Scientist: The target is a phage tail assembly protein from the Terrabacteria group.

Target sequence: MLATEVPFTLPRGVLDSSGALHRDGVMRLATARDEIEPLRDPAVRANGAYLSVLLLARTVVRVGGIEPVTPEILENMFAVDFDHLQRLYERLNASGEVVGTVTCPGCGDAFDVDLSAIEDGGLGG

Starting nanobody, with each chain numbered sequentially: QLQLVESGGGLVQAGGSMRLSCAASRNIADYLVGWHRQAPGKQRELVAKIFRTVTDFADSVKGRFTISRDNTKNTVYLQMNSLKVEDTAVYYCAAVDIFRGAEYWGQGTQVTVSS

Backbone model:
């Protein structure tokens, strides 16, 4: 079983309209379509940096009880939380690589994990 | 701190081909990279862009231009075929770190298409 969703905890969290704070959420791996369609969005032609907002809107499945996570929600996040999601996306979907880097908790060494081979071992998301 | 250097421009006859290169001072594999051009008296326009393996083009160059990259050389290429006099412009490479919002530009390379 391949884990295609990865849990995360935001540094500060998203406030909903009731004032409740949501820190825990789930991001899924991007598909080719998830990257193809946003690149052609007119907003990205006007502002290239907006591509990251559209990529996250497609791949952040939920934050707490907030589902779907819209571009507007992402735009209004605390900057540190948005940066956290961008880093997670970048790590999980790195160009040309199927390898993640993990740190051994017992020895502190870093080593690469082949994400294409995780299917058999499952990392649990 | 990211530096971009364009090269490959020059004079070419209409109907000819030319390849521009944008060499980056460090890894740009996850940057949104675009070629822009500015003809005299006109506004700068996006010509082509690439993010990872996905490309998009301005209507005026579709079918004639292609964009590619070699991540081992930190270089993005614009292949321009079937050149027209109206393609004459200064061509600029831009790279956007979509995750940090930083945008970097090269100094440009002149392309002149003679009839």
């Amino acid at each position: 079983m391949l884990a295609t969703e990865v849990p995360f905890t935001l540094p500060r969290g998203v406030l909903d309209s009731s004032g409740a704070l949501h820190r825990d959420g789930v991001m899924r791996l991007a598909t080719a379509r998830d990257e193809i369609e946003p690149l052609r969005d007119p907003a990205v032609r006007a502002n290239g940096a907006y591509l990251s907002v559209l990529l996250l809107a497609r791949t952040v499945v939920r934050v707490g009880g907030i589902e779907p996570v819209t571009p507007e929600i992402l735009e209004n996040m605390f900057a540190v939380d948005f940066d956290h999601l961008q880093r997670l996306y970048e790590r999980l979907n790195a160009s040309g690589e199927v390898v993640g880097t993990v740190t051994c908790p017992g020895c502190g060494d870093a080593f690469d994990v082949d994400l294409s081979a995780i299917e058999d071992g499952g990392l649990g998301g | 701190q990211l530096q971009l250097v364009e090269s490959g421009g020059g004079l070419v006859q209409a109907g000819g081909s030319m390849r521009l290169s944008c060499a980056a001072s460090r890894n740009i594999a996850d940057y949104l990279v675009g070629w822009h051009r500015q003809a005299p008296g006109k506004q700068r326009e996006l010509v082509a862009k690439i993010f990872r393996t996905v490309t998009d083009f301005a209507d005026s160059v579709k079918g004639r231009f292609t964009i590619s990259r070699d991540n081992t050389k930190n270089t993005v290429y614009l292949q321009m075929n079937s050149l027209k006099v109206e393609d004459t412009a200064v061509y600029y490479c831009a790279a956007v770190d979509i995750f940090r919002g930083a945008e970097y530009w090269g100094q440009g390379t002149q392309v002149t298409v003679s009839s």

All effects on binding discussed here, like the structures behind them, are computed rather than measured.

Is the V54->A mutant, in the binder's CDR2, a poorer binder than our first reference, the starting design?

Colleague: No, it is predicted to be a far better binder, and it becomes the reference. V54 rests against target E35, I36 and L39. Alanine keeps the first two, and binder F51 now reaches target E35 as well. A smaller side chain probably lets the loop settle more comfortably against this helix.

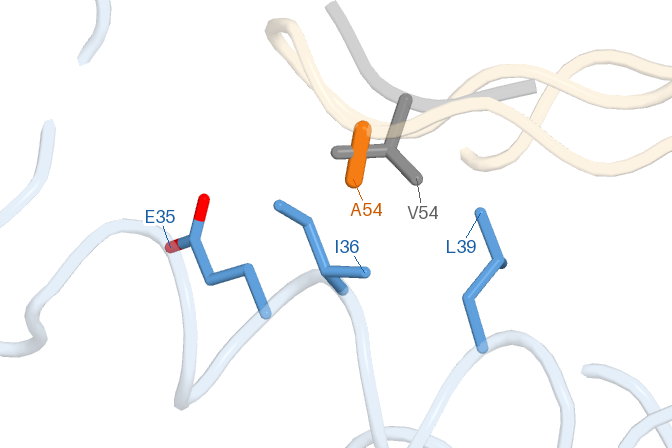
V54->A beside target E35, I36 and L39, with the old side chain gray, the new one orange and target residues blue. Here and below, any dashes link polar atoms that lie close in one sampled model; only those that persist from model to model count as bonds in the text.

Scientist: True or false: D56->R in CDR2, with I98->L in CDR3, strengthens binding.

Colleague: False; predicted binding gets far weaker, and no reliable arrangement of the complex emerges. Binder D56 forms a salt bridge with target R45 and lies against R40, so an arginine there would probably be repelled. Leucine may also spoil the fit of binder I98 against target A49, L51 and S52. Either change could be responsible.

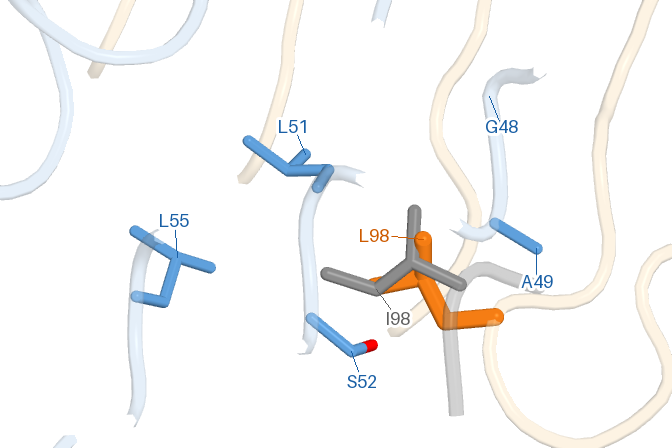
I98->L with target G48, A49, L51, S52 and L55.

Scientist: Would you expect R52->K in CDR2, with F99->L in CDR3, to destabilise the complex?

Colleague: Yes, it is likely much destabilised, and the binder's placement becomes uncertain. In the reference, binder R52 pairs with target E35 and hydrogen-bonds to the N93 backbone, while binder F99 sits among target S52, Q86, Y89 and E90. Lysine keeps the charge and leucine the hydrophobicity, so shape or hydrogen bonding seems to matter at one or both sites.

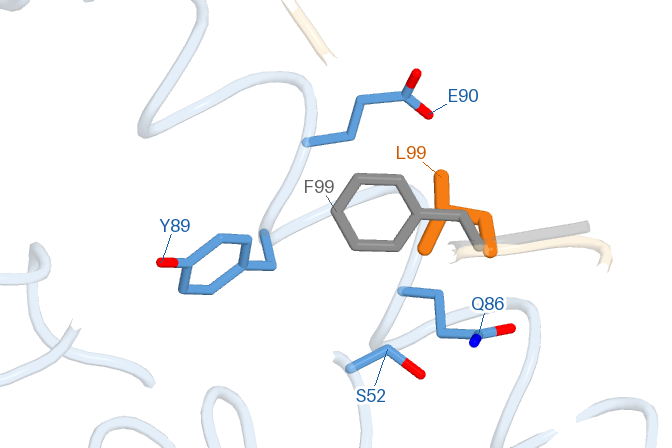
F99->L, laid onto the earlier design's pose, with target S52, Q86, Y89 and E90.

Scientist: Is the A54->R mutant a poorer binder than the reference?

Colleague: Yes, a far poorer one in the predictions, even though arginine adds a salt bridge to target E35 and reaches target A32. Meanwhile, binder R52 loses its packing against target N93, and binder F99 leaves target S52. Bulk here seems to cost more than the charge pair repays.

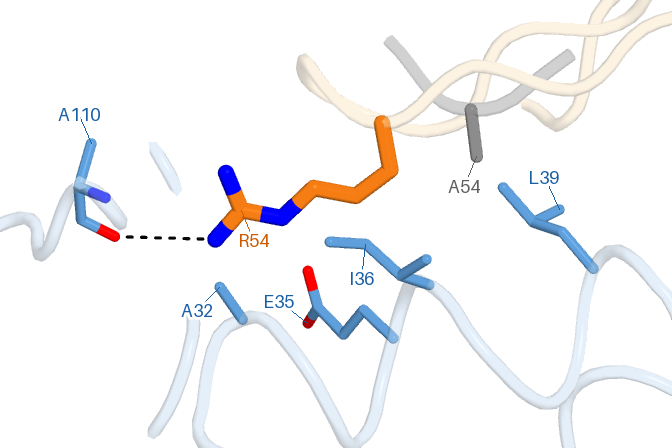
A54->R with target A32, E35, I36 and L39.

Scientist: True or false: R52->T, with R100->I in CDR3, strengthens binding.

Colleague: False; computed binding falls sharply, and the binder sits differently. The two arginines form salt bridges with target E35 and E90 respectively, whereas neither replacement holds a consistent contact. Losing both acidic partners is a plausible cause, though their shares cannot be separated.

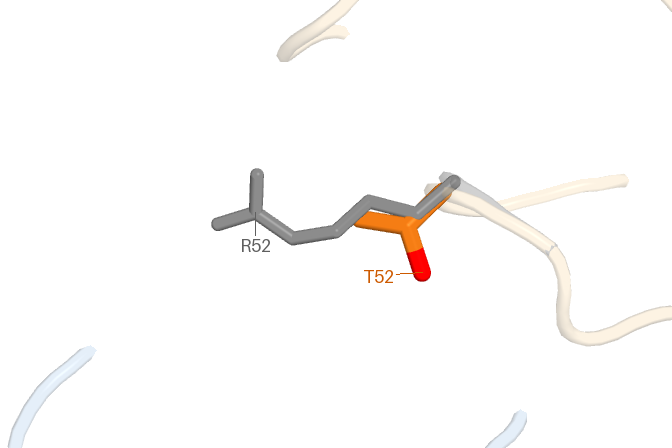
R52->T, with the old binder laid onto the new pose and no target residue close enough to draw.

Scientist: Would you expect R52->N with A54->V to destabilise the complex?

Colleague: Yes, a large loss of stability is likely, with no dependable binding geometry. Valine is already the less favored residue at binder position 54. Asparagine is neutral and shorter than arginine, so it also gives up the salt bridge to target E35, which may add to the loss.

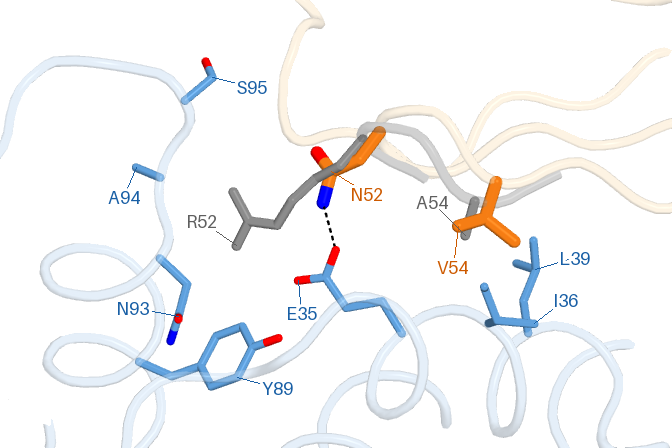
R52->N and A54->V with target E35, I36, L39 and N93.

Scientist: Is the V96->W mutant, in CDR3, a poorer binder than the reference?

Colleague: Yes, it is predicted to be poorer. Valine only grazes target G48 and A49. Tryptophan presses against both, but binder I98 loses its contact with target A49 and its backbone hydrogen bond to target S52. The large ring probably nudges the neighboring part of the loop out of place.

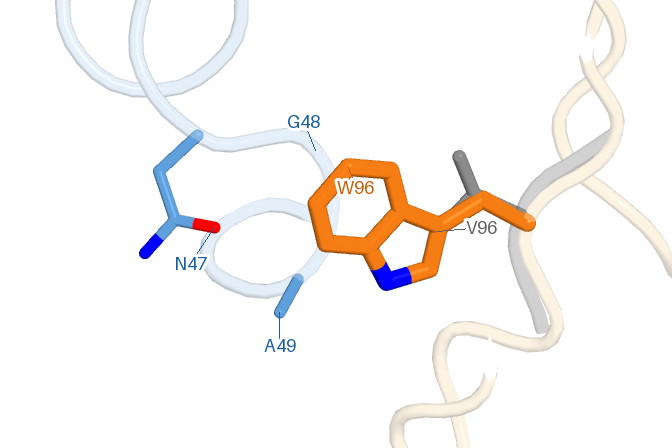
V96->W with target N47, G48 and A49.

Scientist: True or false: D30->S in CDR1, with F51->M in CDR2, strengthens binding.

Colleague: False; modelled binding is much weaker, and the binder cannot be placed with confidence. Serine removes a negative charge near target E90, which looks harmless. Methionine replaces a rigid ring lying against target E35, L51 and L55 with a flexible chain. That looks costlier, but this pair alone cannot settle it.

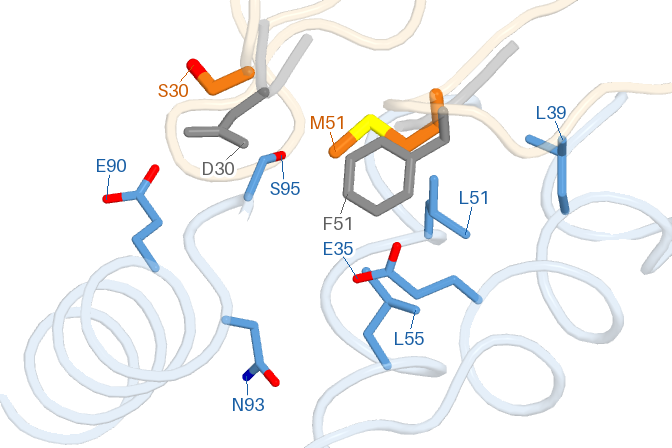
F51->M and D30->S with target E35, L51, L55 and E90.

Scientist: Would you expect F51->R to destabilise the complex?

Colleague: Yes, the complex is likely destabilised. Arginine gains a salt bridge to target E35 but gives up the ring's packing against target L51 and L55. Covering those leucines appears to be worth more than pairing with the nearby acid.

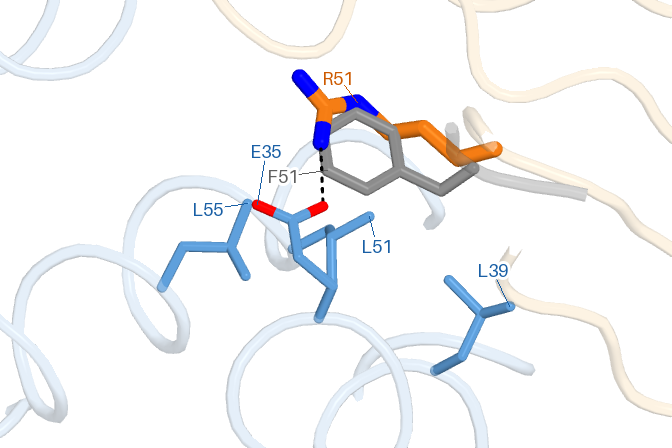
F51->R with target E35, L39, L51 and L55.

Scientist: Is the mutant with D30->S and V96->T a poorer binder than the reference?

Colleague: No, it is predicted to be about equivalent, so the reference stays. Serine just brushes target E90, and threonine rests on target G48. Threonine is close to valine in size and branching, which may be why it is tolerated.

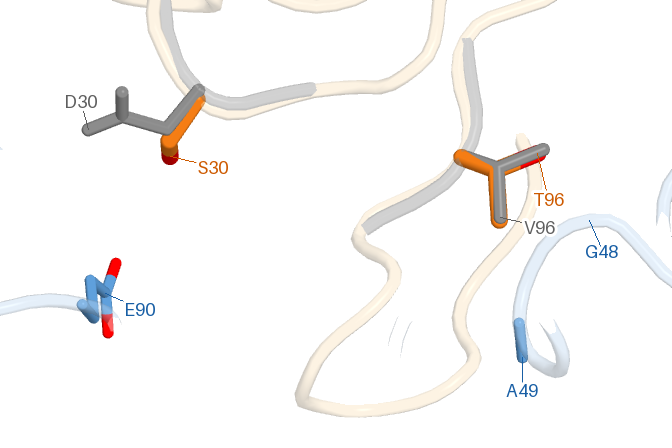
V96->T and D30->S, with the old binder laid onto the new pose, near target G48, A49 and E90.

Scientist: True or false: D30->S alone strengthens binding.

Colleague: False; predicted binding is essentially unchanged, and the binder keeps D30. Removing its charge near target E90 brings no clear gain, so any repulsion is probably mild. This also points to F51->M as the main liability in that earlier pair.

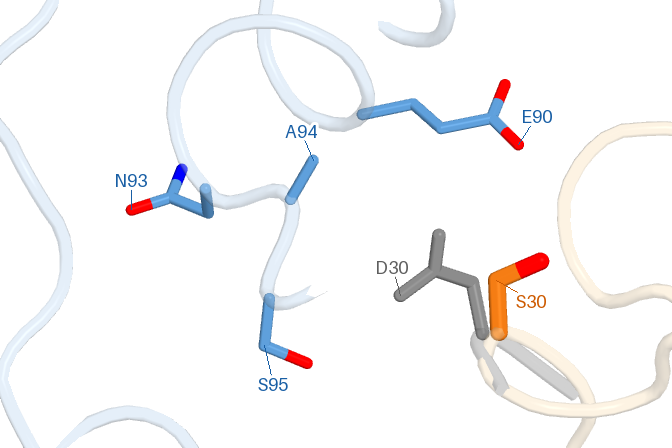
D30->S with target E90, N93, A94 and S95.

Scientist: Would you expect R52->Y with F99->W to destabilise the complex?

Colleague: Yes, it is likely destabilised a great deal, and the binder adopts another pose. Both positions abandon their old partners. Tryptophan lies against target R91 and hydrogen-bonds to its backbone, while tyrosine scarcely reaches that residue. This seems a poor substitute for the hold on target E35 and the Q86 to E90 stretch.

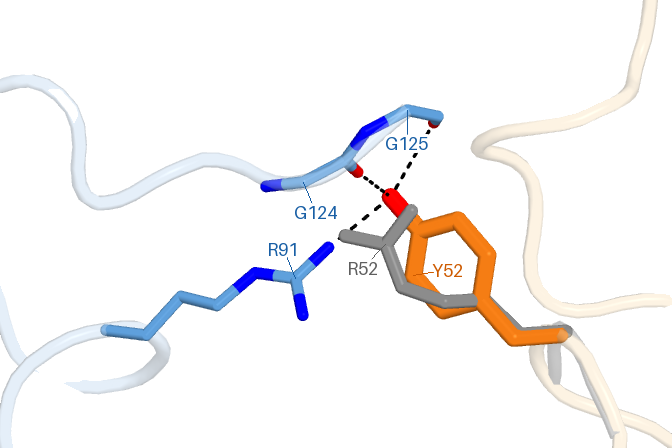
R52->Y, with the old binder laid onto the new pose, near target R91, G124 and G125.

Scientist: Is the I98->F mutant a poorer binder than the reference?

Colleague: Yes, it is computed to be far poorer. The ring leaves target A49 and L51 for L55 and Q86, apparently intruding on its neighbor's space. Despite some new contacts elsewhere, binder F99 loses target S52 and Y89, and binder R100 loses its salt bridge to target E90.

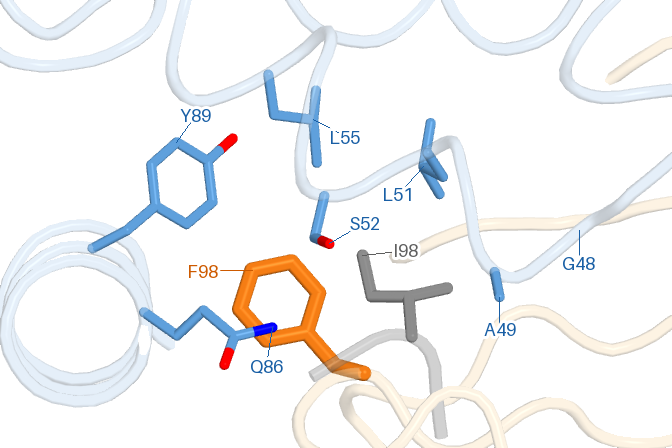
I98->F with target A49, L51, S52, L55 and Q86.

Scientist: True or false: F99->W alone strengthens binding.

Colleague: False; expected binding is about the same, so the binder keeps F99. Tryptophan retains the same packing partners and adds target L56. It trades a backbone hydrogen bond to target Q86 for a hydrogen bond to E90, while binder I98 slips off target A49. Either ring seems to fit, which implicates R52->Y in the earlier pair.

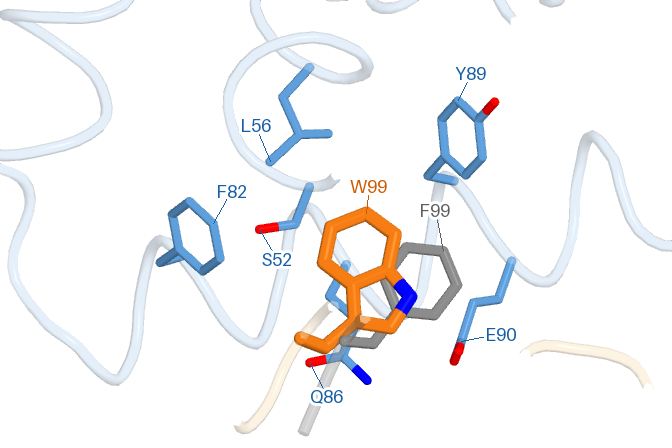
F99->W with target S52, L56, Q86, Y89 and E90.

Scientist: Would you expect L32->Y in CDR1, with I98->H, to destabilise the complex?

Colleague: Yes, the predicted loss is large. Tyrosine extends beyond target G48 to L39, V44 and L51. Histidine adds a hydrogen bond to target S52 but stops packing against it and A49. Binder D56 switches its salt bridge from target R45 to R40, and binder F99 loses target S52 and Y89. The new contacts seem to displace better ones, though neither change can be singled out.

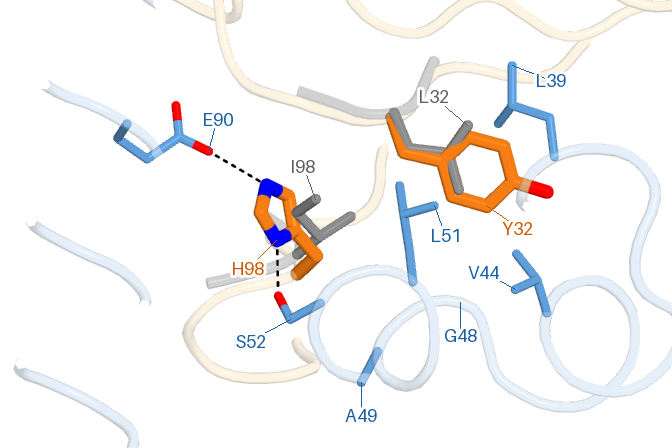
I98->H and L32->Y with target L39, V44, G48, L51 and S52.

Scientist: Is the R52->H mutant a poorer binder than the reference?

Colleague: No, it is predicted to bind better, and it becomes the reference. Histidine gives up the salt bridge to target E35 and the contacts with N93, and instead nestles against E35 with a hydrogen bond. Binder D30 also gains contact with target A94. A compact polar ring may fit better here, and the salt bridge appears dispensable.

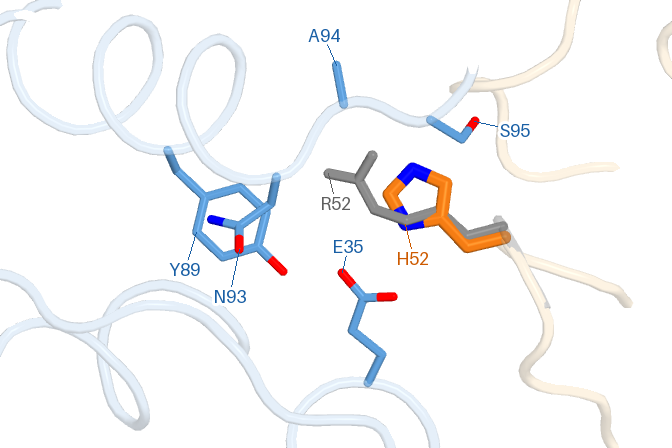
R52->H with target E35, Y89, N93 and A94.

Scientist: True or false: A29->Q in CDR1 strengthens binding.

Colleague: False; modelled binding gets weaker. The backbone of binder A29 hydrogen-bonds to target S95, whereas glutamine finds no lasting partner. Binder D30 also loses its hold on target A94 and S95, suggesting that the longer side chain unsettles how these two loops meet.

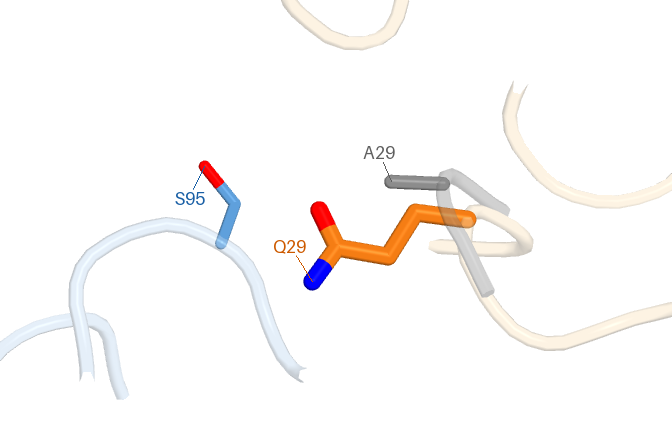
A29->Q with target S95.

Scientist: Would you expect K49->M in CDR2, with V96->L, to destabilise the complex?

Colleague: No, the complex is likely stabilised, and both changes are kept. Methionine loses lysine's hydrogen bond to the target L39 backbone but still lies against that residue, and it removes a positive charge near target R45. Leucine makes fuller contact with target G48 and A49, and framework L46 of the binder now touches and hydrogen-bonds to target R45. Less repulsion, better filling or both could explain the gain.

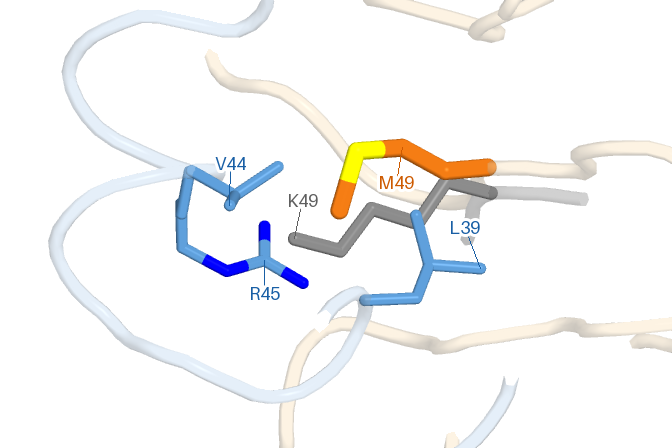
K49->M with target L39, V44 and R45.

Scientist: Which design comes out best overall?

Colleague: The one carrying K49->M, R52->H, V54->A and V96->L. It is predicted to bind far better than the start, and its interface is modelled with confidence.

Its sequence is: QLQLVESGGGLVQAGGSMRLSCAASRNIADYLVGWHRQAPGKQRELVAMIFHTATDFADSVKGRFTISRDNTKNTVYLQMNSLKVEDTAVYYCAALDIFRGAEYWGQGTQVTVSS

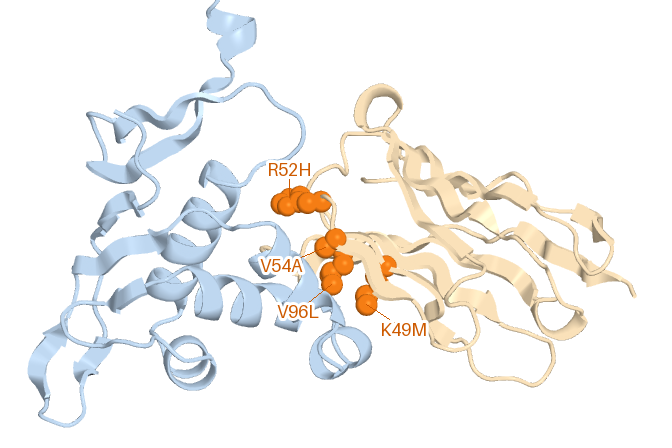
The whole final complex, with the target pale blue, the binder pale orange and side chains that differ from the start as orange spheres.

Scientist: So what does this target want from a binder?

Colleague: In CDR2, the predictions favor a hydrophobic ring at 51 over the target's leucines, histidine at 52 against target E35, and a small residue at 54. Near target R45, they favor an acid at binder position 56 and a neutral chain at 49, though both lessons rest on paired changes.

In CDR3, they favor a medium-sized side chain at 96, isoleucine at 98 against target L51 and S52, and an aromatic at 99 against target Q86, Y89 and E90. Binder R100 supplies a salt bridge to target E90, although no mutant isolates its value. In CDR1, alanine is preferred to glutamine at 29, while 30 accepts aspartate or serine.

They argue against bulk at binder position 54, large rings at 96 or 98, and trading the ring at 51 for a charge. On this surface, an added contact is seldom predicted to help if it disturbs the packing around it.